The target is the bacterial peptide methionine sulfoxide reductase MsrA.

Target sequence: MAQKELIVGGGCFWCTEAVFELLRGVSDVESGYANGDVPNPDYRMICGGDTGYAEVIRITYDDEIIDLDTLFDVFFATHNPTTLNRQGADEGTQYRSCICYEDEGTLKAAKRAIERAQADYNDPIVTTLEPLRNYYPAEDYHQDYYRQNPMQGYCNAVIPPKIVKLIEKFSDKVT

Starting minibinder: MKELRRILLRLMVAFYRSYKKRYPSLSPEKREKFMEEMNILFAEALKALKSGKEEDIKDVIKKFIDLFYEILKQ

Co-folded model of the target and the binder:
Amino acid sequence: MAQKELIVGGGCFWCTEAVFELLRGVSDVESGYANGDVPNPDYRMICGGDTGYAEVIRITYDDEIIDLDTLFDVFFATHNPTTLNRQGADEGTQYRSCICYEDEGTLKAAKRAIERAQADYNDPIVTTLEPLRNYYPAEDYHQDYYRQNPMQGYCNAVIPPKIVKLIEKFSDKVT
Amino acid sequence: MKELRRILLRLMVAFYRSYKKRYPSLSPEKREKFMEEMNILFAEALKALKSGKEEDIKDVIKKFIDLFYEILKQ
């Protein structure tokens, strides 16, 4: 088992977490904060939109079961990567589409994935490709949020259609 | 197990499609009821699929089938 990690932001991390947990080969999805300007952030600080942090997930996966190209293809299919510093109704730099890379292989794969994904979008993909600077796990109550809080808020209206799209487009990766 | 996962995933998609198709004809009260129950079952499905236990997956499948019969009667 060759465990690898990938850190991406696609808007509210509750939504992104719910999607990636279904993928075969993904053993863990942790909600967190990446690439900001203050140490030890908490959710309240991030919500202000002025800390530089993105809401991200840290995906732990077995690269013998699921590859990086597939993870990126799922990423771009399940959020809108064309809206600068916004995902739907969530506005702010914390909701930016981003890929936080730790090596050149990940950066190159991300660039290729953007090229593949652009055909699905009329507007330019604006996903930022960022060297990972820092990462902090979000508070425990943010982890597995959708599974624990299925009747809460805005995310309840947007998560089912993302899950349905994942199942329909990537069926061999979720069974 | 692989078949049980496939069945549950298909039920999730099928129910969502049925809800969207019937949405215009549902009362506001029924729209909210089925949205809430769908999200509860989606969350239970994610738990069951992560656990990998056949009994958990079978339980959620049964609940989805029951919810499906409810919306089809509308």

None of these binders has been made or tested, so all structures and binding effects are computed predictions.

## Variant 1: F42H

F42H makes predicted binding much weaker than in the starting design. F42, on the binder's second helix, nestles among the target's Y146, P160, I163 and V164. With histidine there, no reliable bound structure emerges, probably because the smaller, more polar ring suits this hydrophobic patch poorly. The starting design remains the current lead.

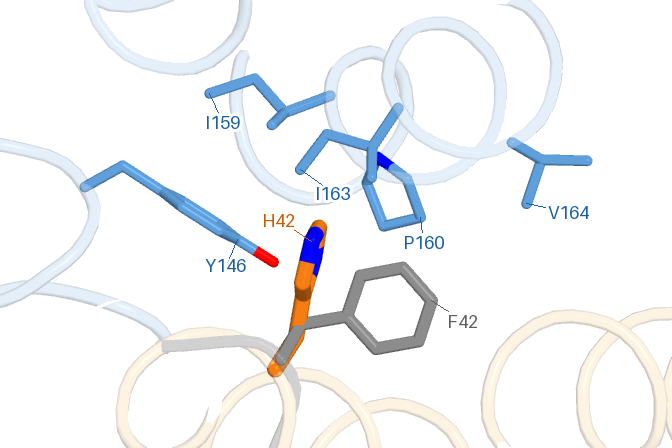
F42H overlaid on the earlier pose, with the old side chain gray, the new one orange and target residues, including Y146, P160, I163 and V164, blue. Here and below, any dashes link polar atoms that lie close in one sampled model; only those that persist from model to model count as bonds in the text.

## Variant 2: M12E and A43K

Modelled binding after M12E and A43K is far weaker. In the current lead, M12 on helix 1 rests against target I167, and A43 on helix 2 against target R147 and P150. The variant finds no convincing placement and is dropped. A charge beside isoleucine could be responsible, as could a long, positive side chain beside arginine.

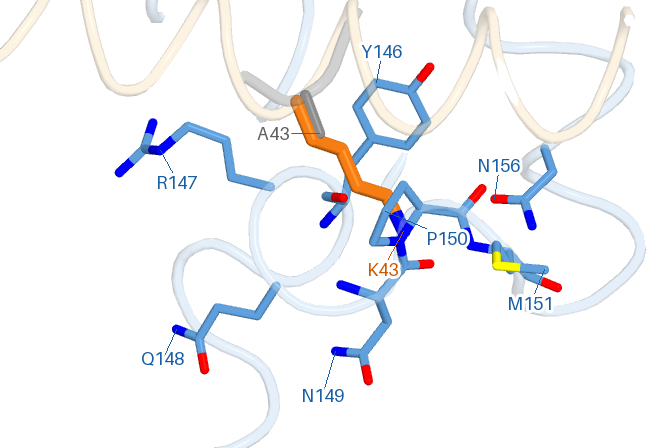
A43K superimposed on the earlier pose, near target Y146, R147 and P150.

## Variant 3: R5F

Computationally, the binder carrying R5F binds more favorably than the current lead. On helix 1, R5 hydrogen-bonds to the backbone of target V174, whereas F5 lies against target T175. Packing may be worth more than a hydrogen bond at this end of the target chain. R5F is carried forward.

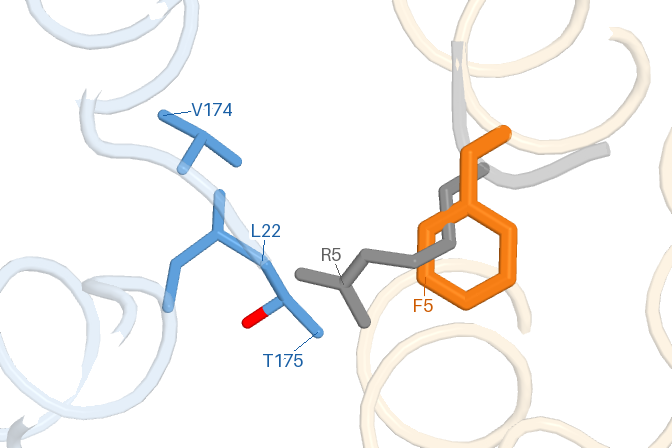
R5F with target L22, V174 and T175.

## Variant 4: N39G and F42H

With N39G and F42H, predicted binding weakens sharply. N39 on helix 2 hydrogen-bonds to target Y146 and the backbone of target N156, and packs against both, along with P150 and P160. Glycine removes that side chain, and the variant has no dependable bound structure. F42H alone has already caused a large loss, so we learn little about glycine. Neither change is kept.

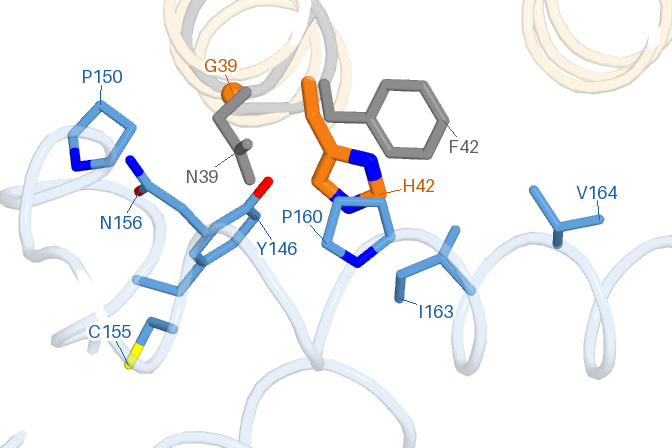
N39G and F42H laid over the earlier pose, with target Y146, N156, P160 and V164.

## Variant 5: E36Q and N39G

E36Q and N39G make little difference to computed binding. On helix 2, position 36 trades contact with target M151 for a hydrogen bond to target N156, while G39 bonds to target Y146 through its own backbone. Binder M35 now reaches target A157 and binder A43 reaches Y146, but binder M38 leaves target P160. The gains and losses seem to cancel, and the current lead stands.

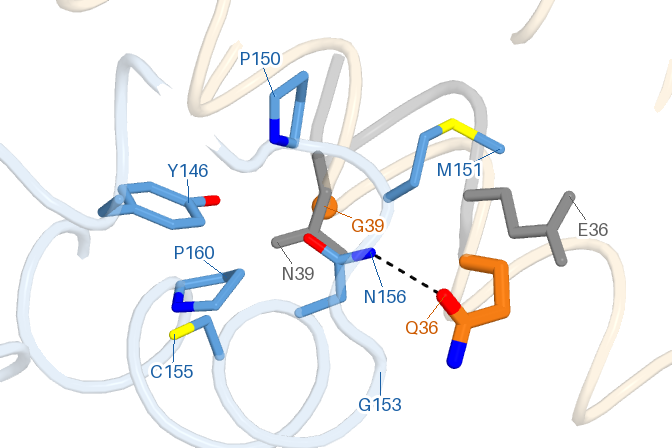
E36Q and N39G beside target Y146, M151 and N156.

## Variant 6: E36Q and F42H

Binding after E36Q and F42H is expected to be much weaker. The changes replace E36, which touches target M151, and the phenylalanine in the target's hydrophobic patch. No trustworthy complex remains to inspect, but the result for F42H alone makes it the likelier cause. The pair is discarded.

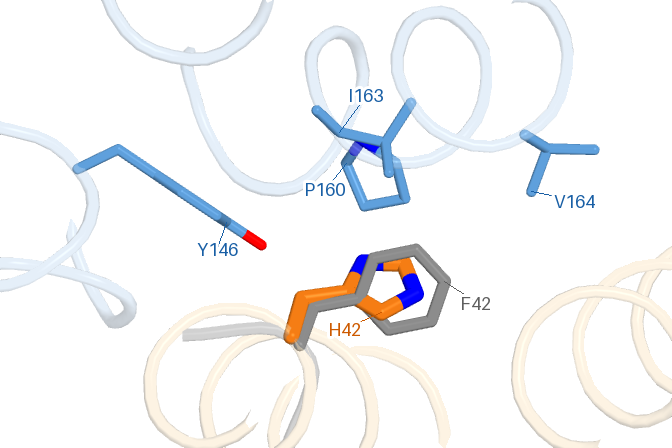
F42H placed on the earlier pose, among target Y146, P160, I163 and V164.

## Variant 7: M12V and A43L

The binder carrying M12V and A43L is computed to bind far less favorably than the current lead, which stays. Its position on the target is uncertain. The shorter valine may not reach target I167 as M12 does, while leucine may crowd the space A43 occupies beside target R147 and P150. Keeping both positions hydrophobic is apparently not enough.

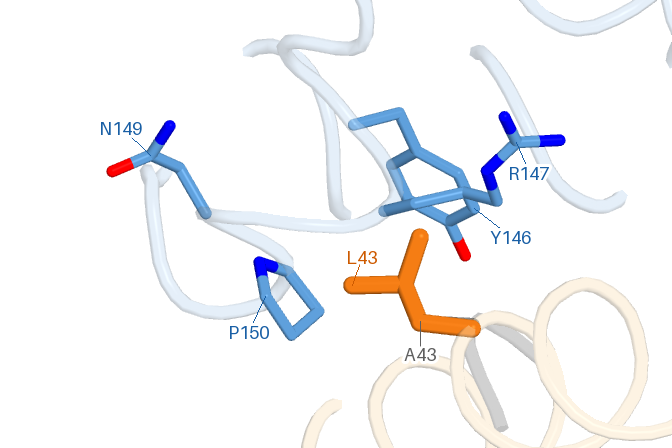
A43L overlaid on the earlier pose, next to target Y146, R147 and P150.

## Variant 8: F5K and N39G

With F5K and N39G, predicted binding improves. K5 gives up the contact with target T175 and finds no lasting partner. G39 again replaces the asparagine's contacts with a backbone hydrogen bond to target Y146. Binder M35, I40 and A43 gain packing against target A157, P150 and Y146, respectively, suggesting that glycine lets helix 2 settle closer.

N39G brings no net gain in variant 5, however, so lysine may contribute in a way the contacts do not show. Both changes enter the current lead.

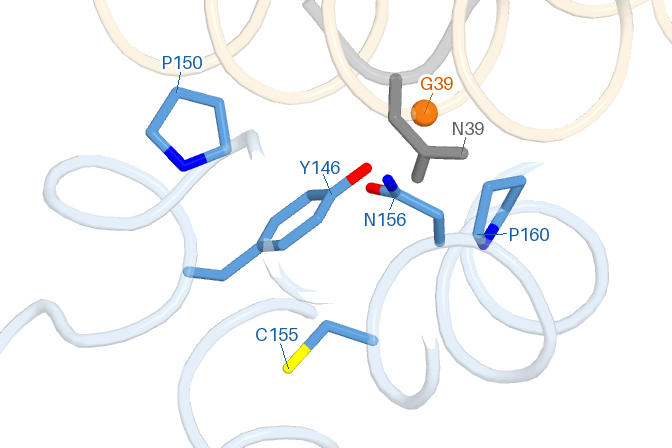
N39G facing target Y146, P150, N156 and P160.

## Variant 9: L9E and Y16K

L9E and Y16K make modelled binding far weaker. Along helix 1, L9 covers target I167 and V174, and Y16 covers target P161 and V164. The variant has no well-defined bound arrangement and is set aside. Burying charges against nonpolar residues is costly, which plausibly explains the loss, though we cannot divide it between the changes.

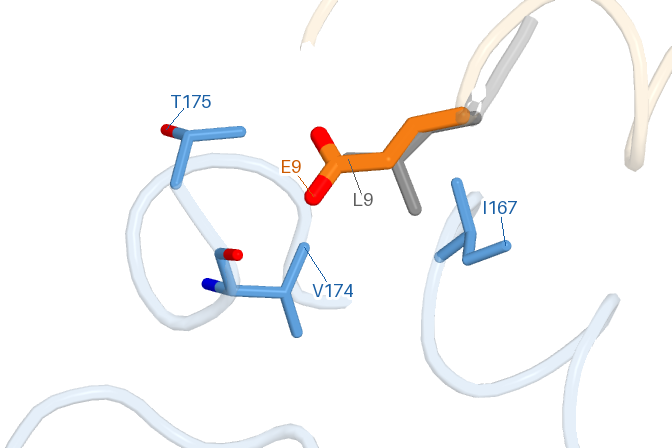
L9E superimposed on the earlier pose, with target I167, V174 and T175.

## Variant 10: M12D and E36D

Predicted binding after M12D and E36D is much weaker. M12 packs against target I167, whereas E36 now only grazes target M151 and N156. Without a reliable complex we can only infer the cause, but M12D is the stronger suspect because it puts a short, charged side chain at a hydrophobic contact. Aspartate also tends to destabilize helices. The current lead is unchanged.

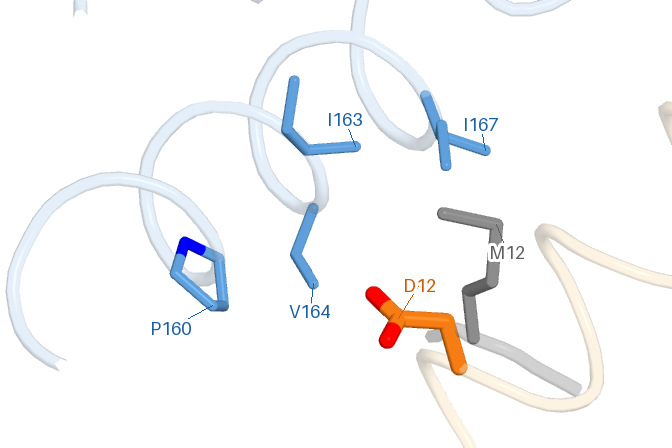
M12D laid over the earlier pose, near target I163, V164 and I167.

## Variant 11: R17S and E36Y

Computationally, the binder carrying R17S and E36Y binds comparably to the current lead. On helix 1, serine loses the salt bridge from R17 to target E168. On helix 2, tyrosine turns a glancing contact with target M151 into packing. These effects may offset each other, or both may be small. Neither change is adopted.

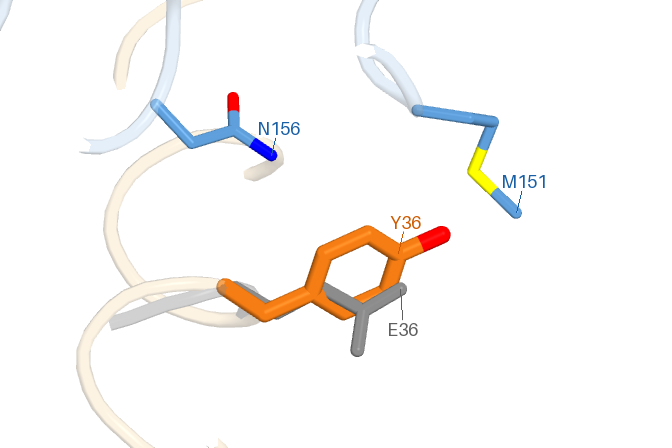
E36Y beside target M151 and N156.

## Variant 12: E36Q and K47G

With E36Q and K47G, computed binding improves. Q36 hydrogen-bonds to target N156, which E36 only brushes, perhaps because an amide can donate hydrogen bonds as well as accept them. Farther along helix 2, position 47 has marginal contact with target R147 both before and after. The new bond is the visible gain, but neither change is tested alone. This variant becomes the current lead.

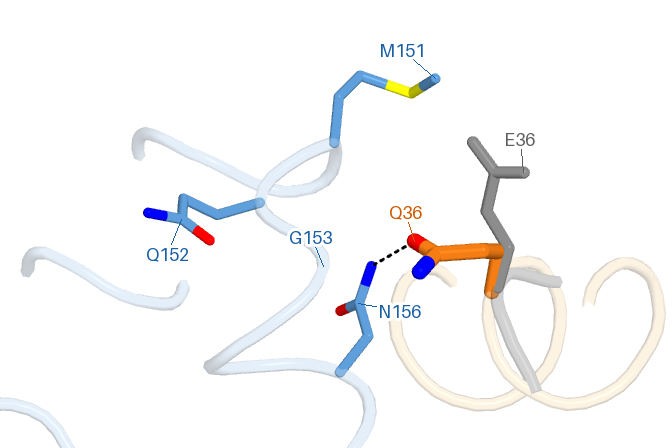
E36Q with target M151, G153 and N156.

## Variant 13: R17P and F42Q

R17P and F42Q make predicted binding much weaker. Proline cannot form the salt bridge to target E168 and is liable to distort helix 1. Glutamine puts a polar group where F42 meets the target's hydrophobic patch. Either could explain why no credible complex emerges, and both are dropped.

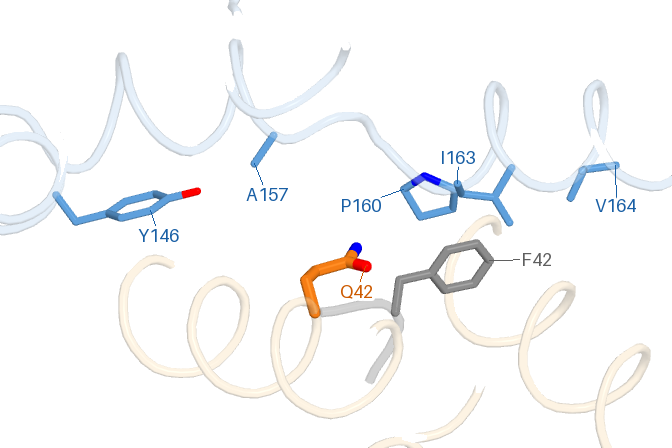
F42Q among target Y146, P160, I163 and V164.

## Variant 14: G39A and K50R

Modelled binding after G39A and K50R is far weaker, so the current lead stays. A39 keeps the backbone bond to target Y146 and adds packing against target P150 and N156. K50 sits near the like charge of target R147, whereas R50 hydrogen-bonds to the backbone of target E21, V26 and S27.

Elsewhere, binder Q36 trades its bond to N156 for contact with target M151, binder A43 gains target R147 and P150, and binder L46 loses target I163. These contacts do not readily explain so large a loss. The added methyl group may shift helix 2, but the larger asparagine fits in earlier designs, and K50R may equally be responsible.

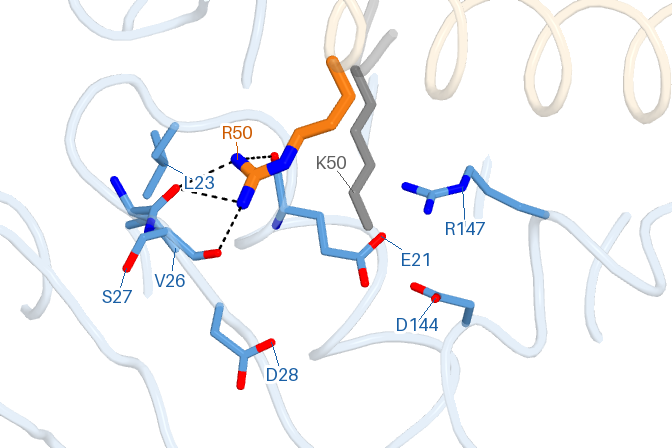
K50R with target E21, V26, S27 and R147.

## Variant 15: F42H

The binder carrying F42H is computed to bind less favorably than the current lead. This time histidine holds a defined position against target Y146, P160 and I163, but misses V164. Binder Q36 gains a bond to the backbone of target G153 and binder A43 reaches target P150, while binder M35 loses target N156. The revised helix 2 may cushion the change, yet phenylalanine still appears to fill the patch better and is retained.

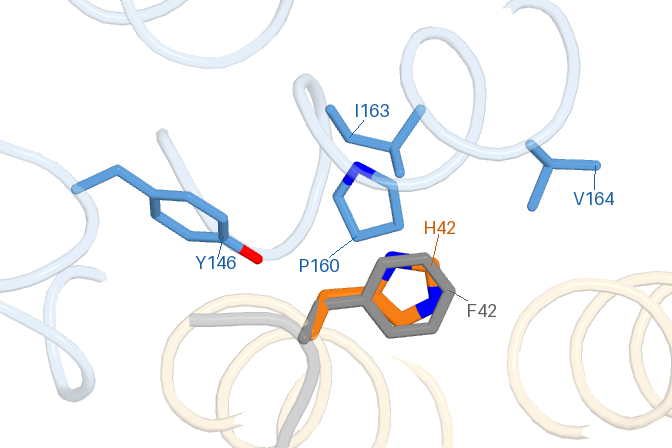
F42H with target Y146, P160, I163 and V164.

## Variant 16: M38V and L67A

With M38V and L67A, predicted binding weakens. On helix 2, V38 packs against target P160, which M38 only skims. Position 67 on helix 3 has no persistent target contact in either form. Binder Y16 gains P160 and binder K50 forms a salt bridge with target E21, but Q36 loses its bond to target N156. That loss may matter, or the smaller side chains may loosen the binder's own fold. The pair is not kept.

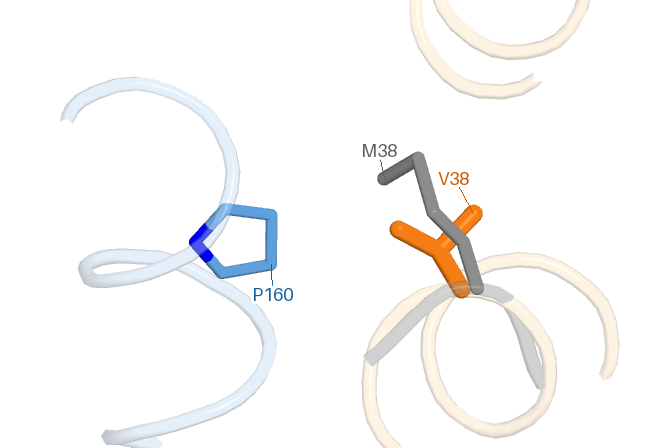
M38V next to target P160.

## What this target wants from a binder

The best design is variant 12, predicted to bind far better than the start, with a confidently modelled interface. Its net changes are R5K, E36Q, N39G and K47G.

Final sequence: MKELKRILLRLMVAFYRSYKKRYPSLSPEKREKFMQEMGILFAEALGALKSGKEEDIKDVIKKFIDLFYEILKQ

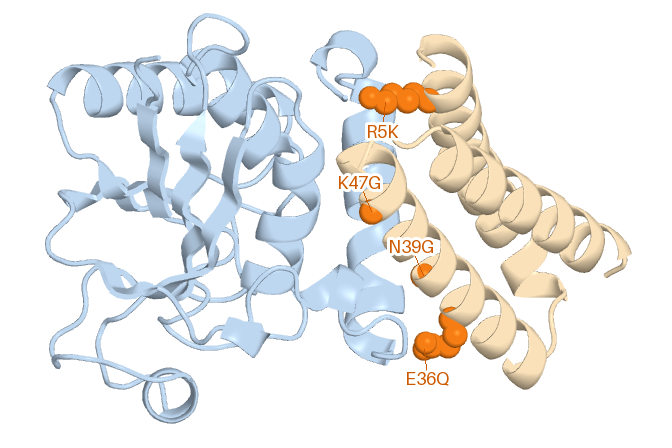
The final complex, with the target pale blue, the binder pale orange and side chains that differ from the start as orange spheres.

The predictions favor a largely hydrophobic face spread over two binder helices. On helix 1, L9, M12, V13 and Y16 cover target P161, V164, I167 and V174. Binder R17 pairs with target E168, though it appears dispensable alongside E36Y. On helix 2, F42 fills the patch formed by target Y146, P160, I163 and V164, while binder L46 and L49 reach target L22. The preference for phenylalanine over histidine at 42 is the best supported, because that change is tested alone in two backgrounds.

Near target Y146, P150 and N156, the favored binder has glycine at 39, a small alanine at 43 and a hydrogen-bonding glutamine at 36, with M35 and I40 supplying packing. The gains involving G39 and Q36 come with K5 and G47, respectively, so the evidence supports them as pairs.

The predictions argue against polar residues at binder position 42. Less directly, through paired changes, they discourage charges at 9, 12 and 16, a shorter side chain at 12, bulk at 43, proline within helix 1, and the combinations G39A with K50R and M38V with L67A, even though those last two add contacts.